User: A lone leucine sits among the lysines and arginines of a site on Cse2/CasB, a type I-E CRISPR-associated protein from Megasphaera. What does a minibinder need to fit there?

Target: MKGKEESVYQVTQKILGKLKAQEELASGKAALATLRHSLGKPLGEAPAVCRILLENMPEEFLSRNGVETKEEQAIYGALQLYAIQKQGRRGKEVNDTVKNIGEALRKLRTDASREAMDRRFVSVLSATSFANFLYQLRQLVKLAKAKRALPVDFAALANDLYWYQMGEKDRVCLRWAEAYYRIEKKKEDK

Starting binder: QRVSQEYANKLAKYVRERYGDLSDSLLVIFENYESFESEEELYDAVMEEVEEDEEDEEALEEAE

Predicted complex (target, then binder):
Amino acid sequence: MKGKEESVYQVTQKILGKLKAQEELASGKAALATLRHSLGKPLGEAPAVCRILLENMPEEFLSRNGVETKEEQAIYGALQLYAIQKQGRRGKEVNDTVKNIGEALRKLRTDASREAMDRRFVSVLSATSFANFLYQLRQLVKLAKAKRALPVDFAALANDLYWYQMGEKDRVCLRWAEAYYRIEKKKEDK
Amino acid sequence: QRVSQEYANKLAKYVRERYGDLSDSLLVIFENYESFESEEELYDAVMEEVEEDEEDEEALEEAE
Repeated sequence: MKGKEESVYQVTQKILGKLKAQEELASGKAALATLRHSLGKPLGEAPAVCRILLENMPEEFLSRNGVETKEEQAIYGALQLYAIQKQGRRGKEVNDTVKNIGEALRKLRTDASREAMDRRFVSVLSATSFANFLYQLRQLVKLAKAKRALPVDFAALANDLYWYQMGEKDRVCLRWAEAYYRIEKKKEDK
Repeated sequence: QRVSQEYANKLAKYVRERYGDLSDSLLVIFENYESFESEEELYDAVMEEVEEDEEDEEALEEAE
């Protein structure tokens, strides 16, 4: 029962707020750089990230036997993706309100970029393990970041990564794909 | 079609020679050079990434 406990969304949102508040300080710059240099490493191999992450984790999210929890993996992955997207954008206002990363990625599809973006997006959806899913998603975010800021809410992304691991992979991926491949304009109004 | 492979390869060689081995982010950019609208867009993305990689190294050194 987790009714009055913090959610993955809420915990991630708190950590992101701290990273943003400190992003122009030496410590905040180091935290973001540390996250970017932890890609592909389990938490046990990234001790500097443990401080950033674990100081804000409720006890029920923590490992009890030295094996990363699904909550830890989801939040860690989302923070890494945030750090990638944030590189070169410290101190800038970035739209971070889109709850569905498929929608955010669709906004980056142009005539030139469509084929490359679609290839990477298909690679994400085709992943057969959470580790490969994160790897493919990191590659996609690196490409997207090189073009412009992703307007995604990374706390919502952490929640999707959590539910992906909780047996809802097909539902998460379908929700992303429906937004990404939508041909008619979304009802976003000016 | 917008950015030739020849241009992308020359730019990658230039960056490697001047700045050292390409980071993973640079590799992603060069693997997807055709997604960029122009040579200028690719060049700017590449050079921004180089600068950002250097800033990360400085930030980590200061924290240490």

Reply: All structures and outcomes here are computed, and none of these binders has been made or measured. The binder's second helix lies against that leucine, target L143, while its third runs past target K145, Q87 and H37. Each trial is compared with the parent sequence, the best design up to that point.

User: What does S35→F do?

Reply: Binder S35, in helix 2, rests against target S113 and has a backbone hydrogen bond with K147. The change is predicted to be harmless but brings no clear gain, so serine stays. The ring adds contacts with target A116, M117 and L143, while binder E37 trades target T110 for K147. More contact is not necessarily better.

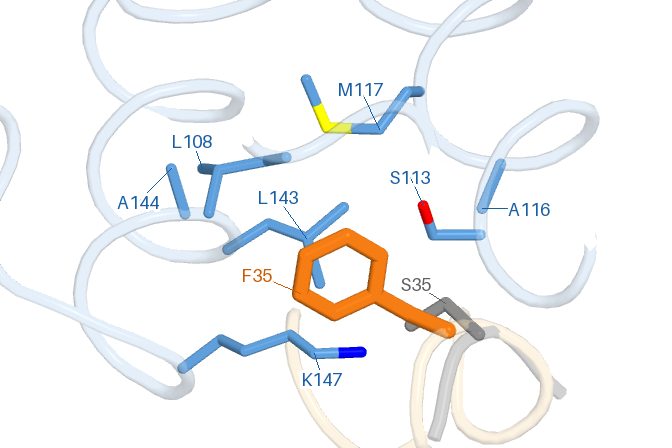
S35→F near target S113, A116, M117, L143 and K147, with the old side chain gray, the new one orange and target residues blue. Dashes in these pictures mark polar contacts in a single prediction; the text goes by what most predictions agree on, which may be fewer bonds.

User: And E52→D/A59→T?

Reply: Both lie in helix 3. Binder E52 touches target Q87 and G88 and forms a salt bridge with K145, while binder A59 meets target K29. Predicted affinity rises, making this the parent sequence. The shorter D52 keeps Q87 and K145, T59 extends to target A30 and A33, and binder D24 gains a salt bridge with target K142. Fuller packing may help, but neither change is tried alone.

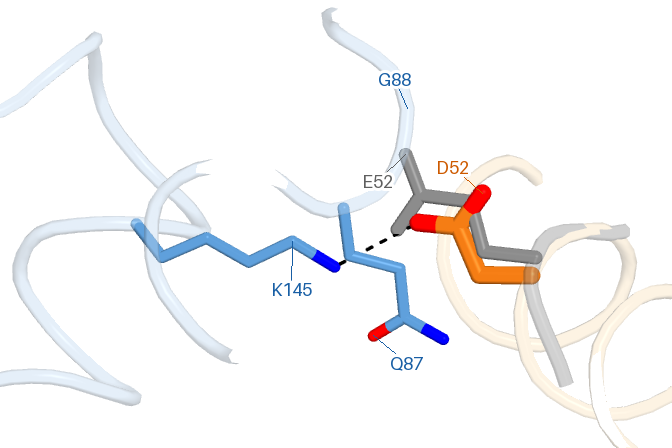
E52→D beside target Q87, G88 and K145.

User: How about V28→E?

Reply: Binder V28, in helix 2, nestles against target K142 and L143. The variant is a poorer predicted binder and is dropped. Glutamate pairs with target R120 and hydrogen bonds to Q139, but leaves K142. These polar links apparently do not repay the loss of valine's nonpolar fit.

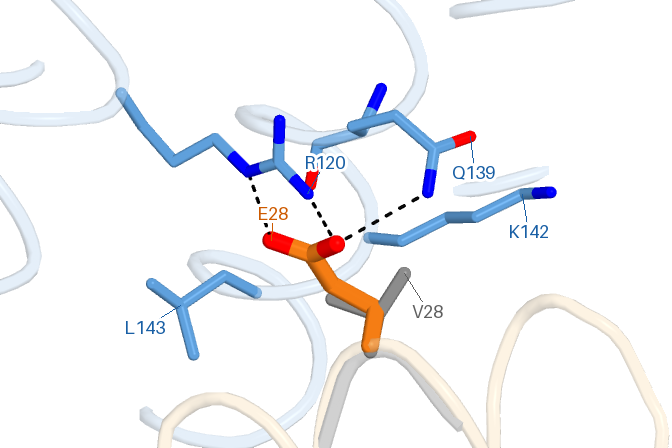
V28→E among target R120, Q139, K142 and L143.

User: What happens with L60→F?

Reply: Binder L60, late in helix 3, lies on target A33 and H37. Phenylalanine is inferior by the score, so leucine remains. The ring also reaches target T34, but binder D56 loses its packing against H37 and its hydrogen bond to target Q87. The extra bulk may displace this neighbor.

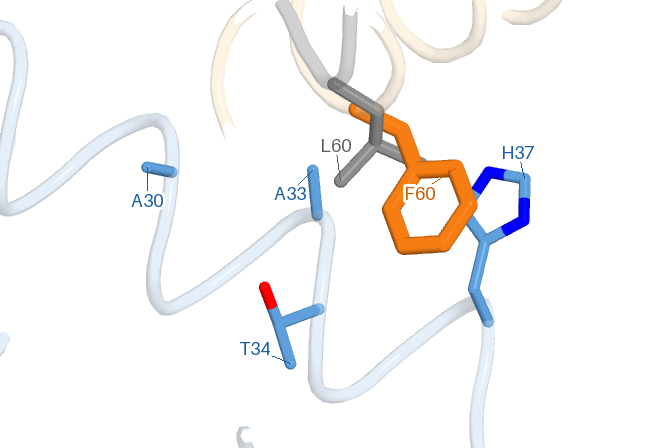
L60→F beside target A30, A33, T34 and H37.

User: And E37→V/E41→R?

Reply: Binder E37, in a loop, hydrogen bonds to target T110, and binder E41, in helix 3, pairs with target K147. Predicted affinity falls sharply, and the pair is discarded. The binder cannot be placed reliably, so its new contacts are unknown. Removing two acids and adding an arginine plausibly suits this basic surface badly.

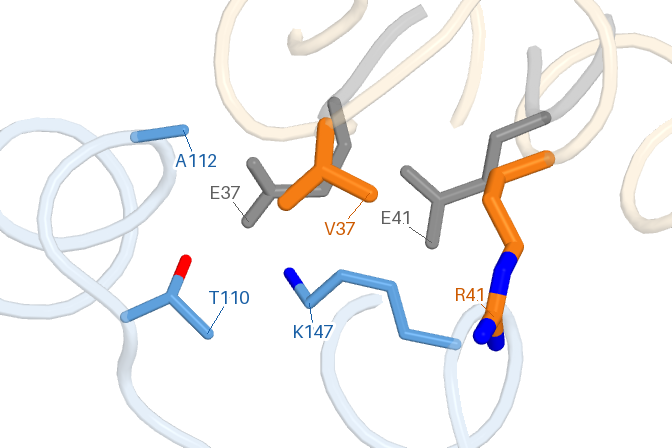
E37→V/E41→R with target T110, A112 and K147.

User: What about D52→E/D56→P?

Reply: Binder D52 holds target Q87 and K145. Binder D56, a turn along helix 3, touches target A33, pairs with R36 and hydrogen bonds to H37 and Q87. This trial is predicted to be very harmful and is not kept. No dependable binding arrangement emerges. Since the starting design accommodates E52, proline is the likelier cause: it removes a charge and tends to break helices.

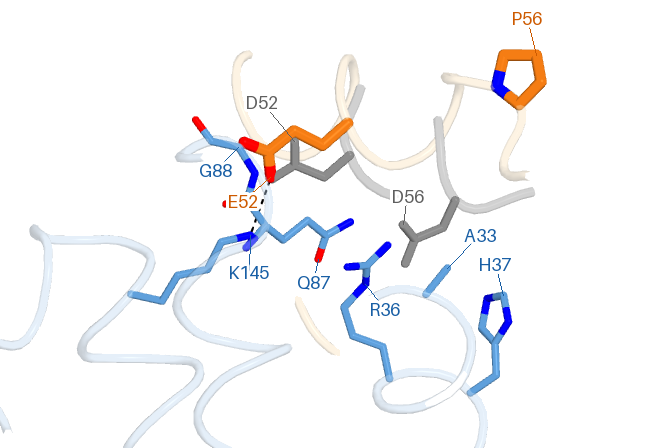
D52→E/D56→P with target R36, H37, Q87 and K145.

User: How does V28→T fare?

Reply: Binder V28 offers two methyl groups to the patch at target K142 and L143, and threonine swaps one for a hydroxyl. The result is expected to be a much weaker binder, so valine stays. T28 keeps both contacts and hydrogen bonds to target Q139, but binder D24 and E31 lose their salt bridges. With the shape so similar, polarity is the likely problem.

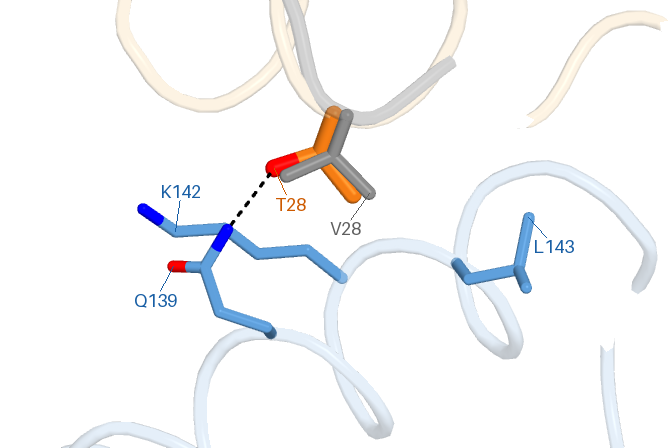
V28→T against target Q139, K142 and L143.

User: And S35→N?

Reply: Binder S35 sits between target S113 and K147. Predicted affinity falls, leaving the parent sequence as it is. Asparagine keeps the backbone bond and touches target L143 but gives up S113, and binder N32 loses target A116. As phenylalanine is tolerated here, size alone seems an unlikely cause; the polar amide may fit poorly.

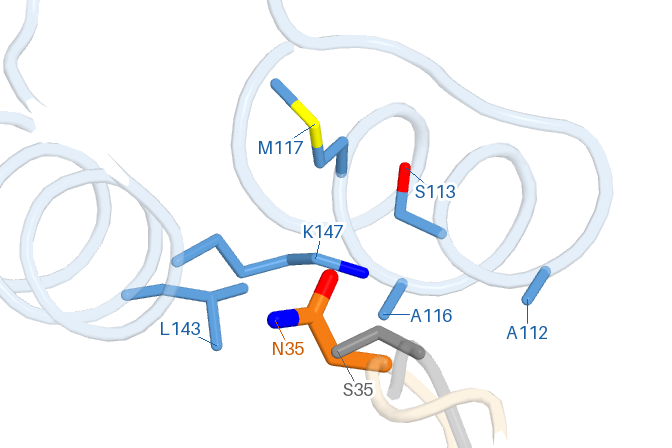
S35→N near target S113, A116, L143 and K147.

User: What does I29→T do?

Reply: Binder I29, in helix 2, covers target A146. The change is predicted to be harmful and is set aside. Threonine only grazes that alanine, and binder D24 and E49 lose their salt bridges. A longer, nonpolar side chain probably helps seat the helix.

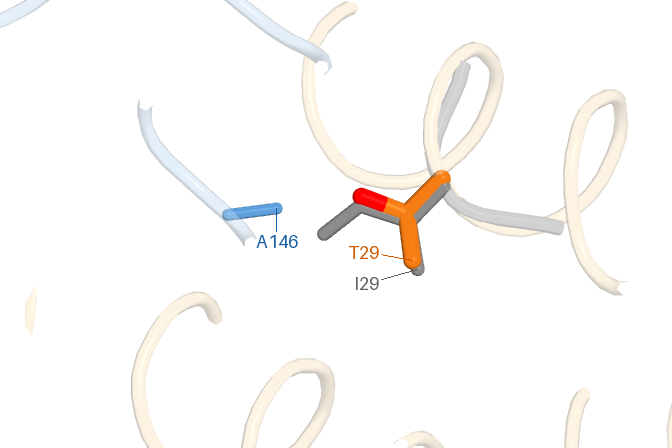
I29→T next to target A146.

User: And V28→A?

Reply: This trims the binder valine that spans target K142 and L143 to a single methyl. The design is far inferior by the score and goes no further. Alanine merely brushes K142 and no longer reaches L143, suggesting that the position needs volume as well as nonpolar character.

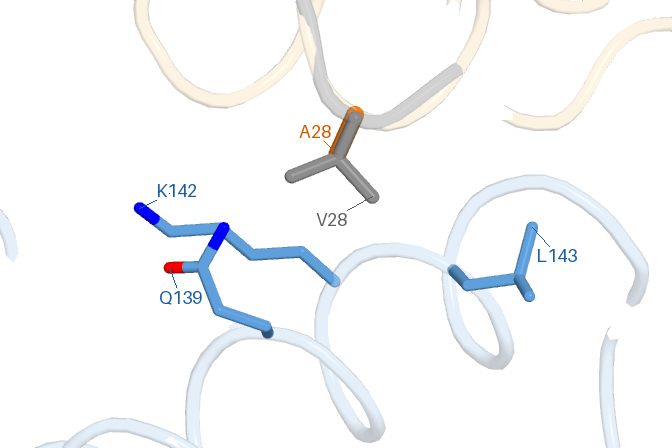
V28→A with target Q139, K142 and L143.

User: What about N32→D?

Reply: Binder N32, in helix 2, lies against target A116 and L143. The variant is a better predicted binder and becomes the parent sequence. Aspartate retains both contacts and adds a salt bridge with target R120, although binder D24 loses its link to target K142. The likely benefit is a complementary charge in nearly the same shape.

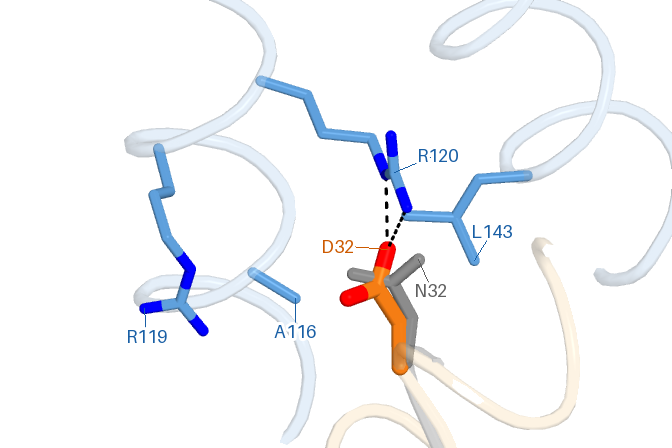
N32→D among target A116, R119, R120 and L143.

User: How does Y14→E/L27→R fare?

Reply: Neither binder Y14, in helix 1, nor L27, in helix 2, has a lasting contact with the target. The pair is superior by the score and is carried forward. The new residues make no lasting contact either, though binder D24 now engages target Q139 and K142. The effect may be indirect; contacts at the changed positions do not explain it.

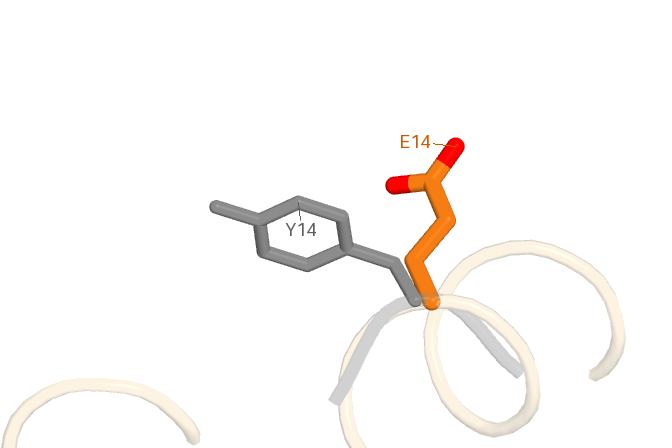
Y14→E, with no target residue near enough to draw.

User: And S35→R/D52→G?

Reply: Binder S35 contacts target S113 and K147, while binder D52 contacts target Q87 and K145. This is a far poorer predicted binder, and neither change stays. Its placement is too uncertain to assign contacts. Arginine could repel nearby positive charges, and glycine removes an acid and may loosen helix 3, but their shares cannot be separated.

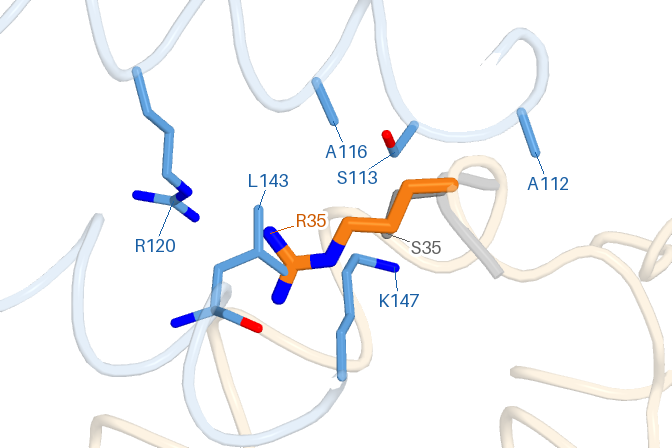
S35→R laid onto the earlier design's pose, near target S113, R120, L143 and K147.

User: What happens with V28→G/D53→I?

Reply: Binder V28 leans on target K142 and L143, whereas binder D53, in helix 3, only skims target Q87. Predicted affinity falls steeply, so both are retained as they are. Glycine loses valine's contacts and just brushes target R120, while I53 finds no consistent partner. Lost packing at 28 would agree with the alanine trial, though I53 may contribute.

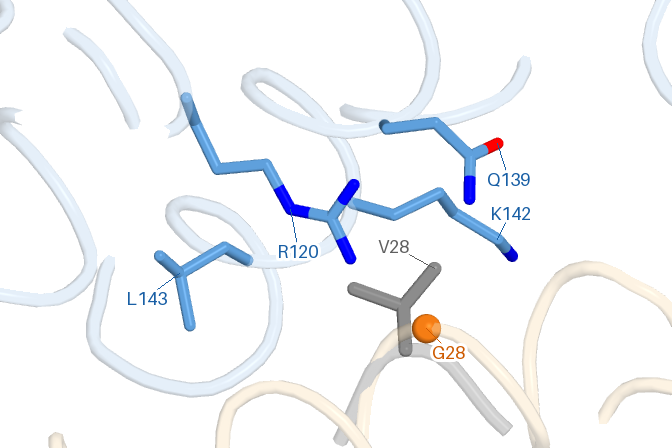
V28→G with target R120, Q139, K142 and L143.

User: And V28→D/D52→N?

Reply: Binder V28 supplies nonpolar contact with target K142 and L143, and binder D52, beside target Q87, supplies a charge for K145. Together the changes are predicted to be strongly harmful and are rejected. D28 bonds to target Q139 and K142 but abandons L143. N52 keeps Q87 but loses the salt bridge. Either loss could matter.

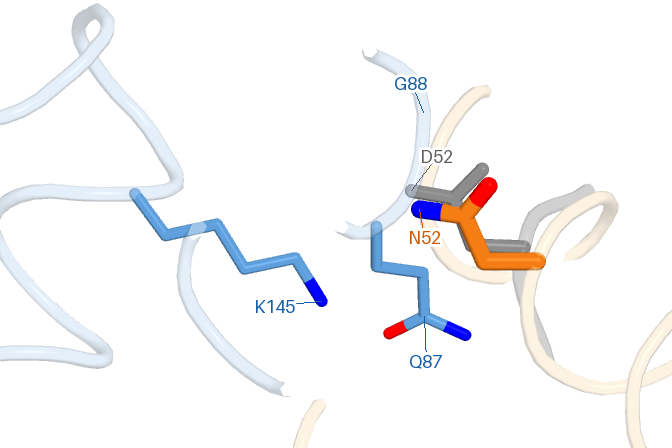
D52→N beside target Q87, G88 and K145.

User: What does E49→Q do?

Reply: Binder E49, in helix 3, forms a salt bridge with target K145. The variant is expected to be a stronger binder and takes over as the parent sequence. Glutamine hydrogen bonds to both target K145 and Q87. An amide can donate as well as accept hydrogen bonds, which may be worth more than a second charge when binder D52 already pairs with that lysine.

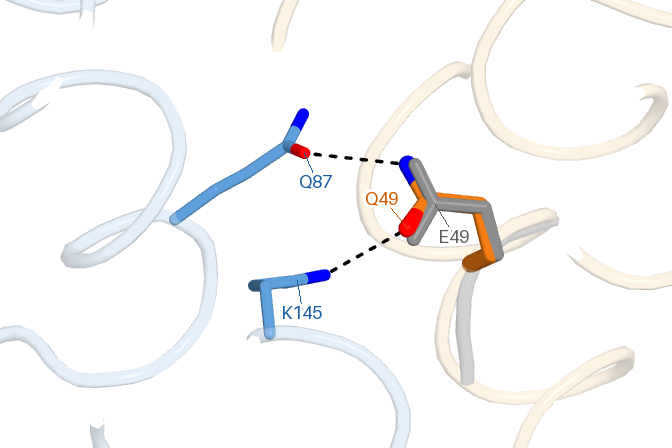
E49→Q with target Q87 and K145.

User: How about V28→L/D56→N?

Reply: Binder V28 touches target K142 and L143, and binder D56 meets target A33, R36, H37 and Q87. By the score the pair is greatly inferior, and it is left behind. Leucine contacts target Q139 and K142 but misses L143, while asparagine reduces the R36 salt bridge to a hydrogen bond. Altered shape, lost charge or both may be responsible.

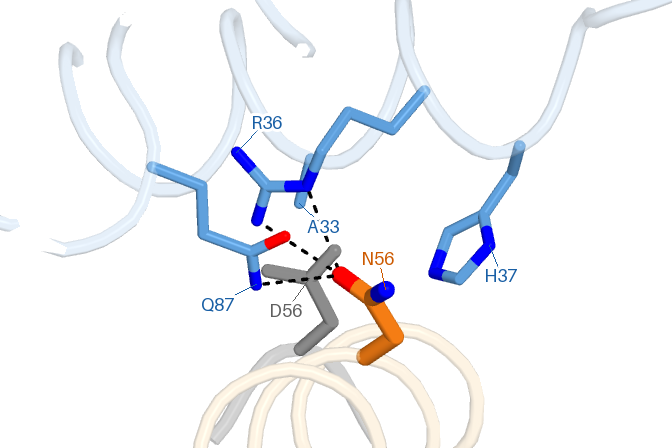
D56→N among target A33, R36, H37 and Q87.

User: And K10→R/T59→I?

Reply: Binder K10, in helix 1, has no regular target partner, and binder T59 rests on target K29, A30 and A33. Predicted affinity is essentially unchanged, so the parent sequence stands. R10 finds no partner either, and isoleucine covers the same residues, suggesting that threonine's hydroxyl is dispensable. Elsewhere, binder D32 loses a salt bridge with target R119 and binder E34 escapes the like charge of target E115, effects that may offset each other.

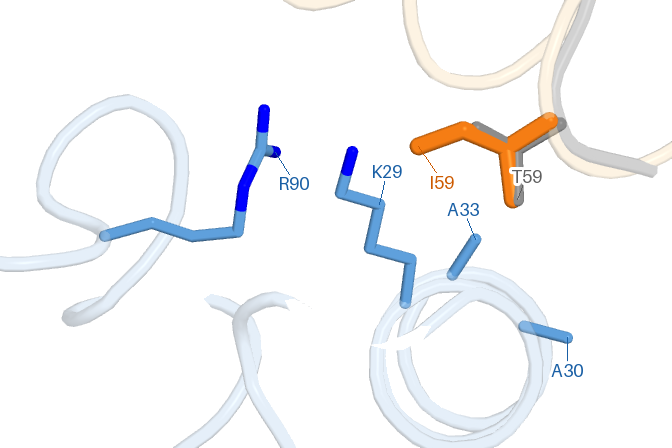
T59→I near target K29, A30, A33 and R90.

User: Which design is best overall?

Reply: It carries Y14→E/L27→R/N32→D/E49→Q/E52→D/A59→T. It is a far better predicted binder than the start, and its interface is modelled with confidence.

Final binder: QRVSQEYANKLAKEVRERYGDLSDSLRVIFEDYESFESEEELYDAVMEQVEDDEEDEETLEEAE

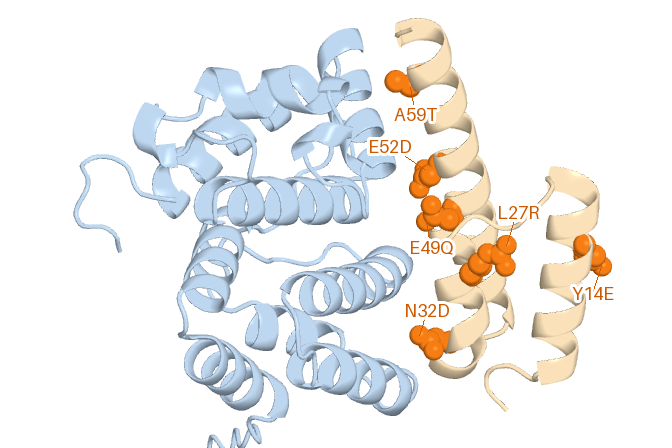
The whole final complex, with the target pale blue, the binder pale orange and side chains that differ from the start as orange spheres.

User: What does this target want from a binder?

Reply: The predictions favor snug nonpolar contacts surrounded by well-placed acids. On binder helix 2, that means valine at 28 against target K142 and L143, isoleucine at 29 over target A146, and acids at 31 and 32 facing target R120, with 32 also reaching R119. Position 35 accepts serine or phenylalanine.

On helix 3, they favor glutamine at 49 and an acid at 52 for target Q87 and K145, aspartate at 56 for target R36, threonine or isoleucine at 59, and leucine at 60 against target A33 and H37. The evidence for 52, 56 and 59 comes only from paired changes, as does that for E14 and R27 outside the interface.

They disfavor every replacement tried for binder V28, along with threonine at 29, asparagine at 35 and phenylalanine at 60. Combinations that put proline or glycine into the contacting helices, or remove the acids at 37, 41, 52 or 56, are also predicted to bind much more weakly.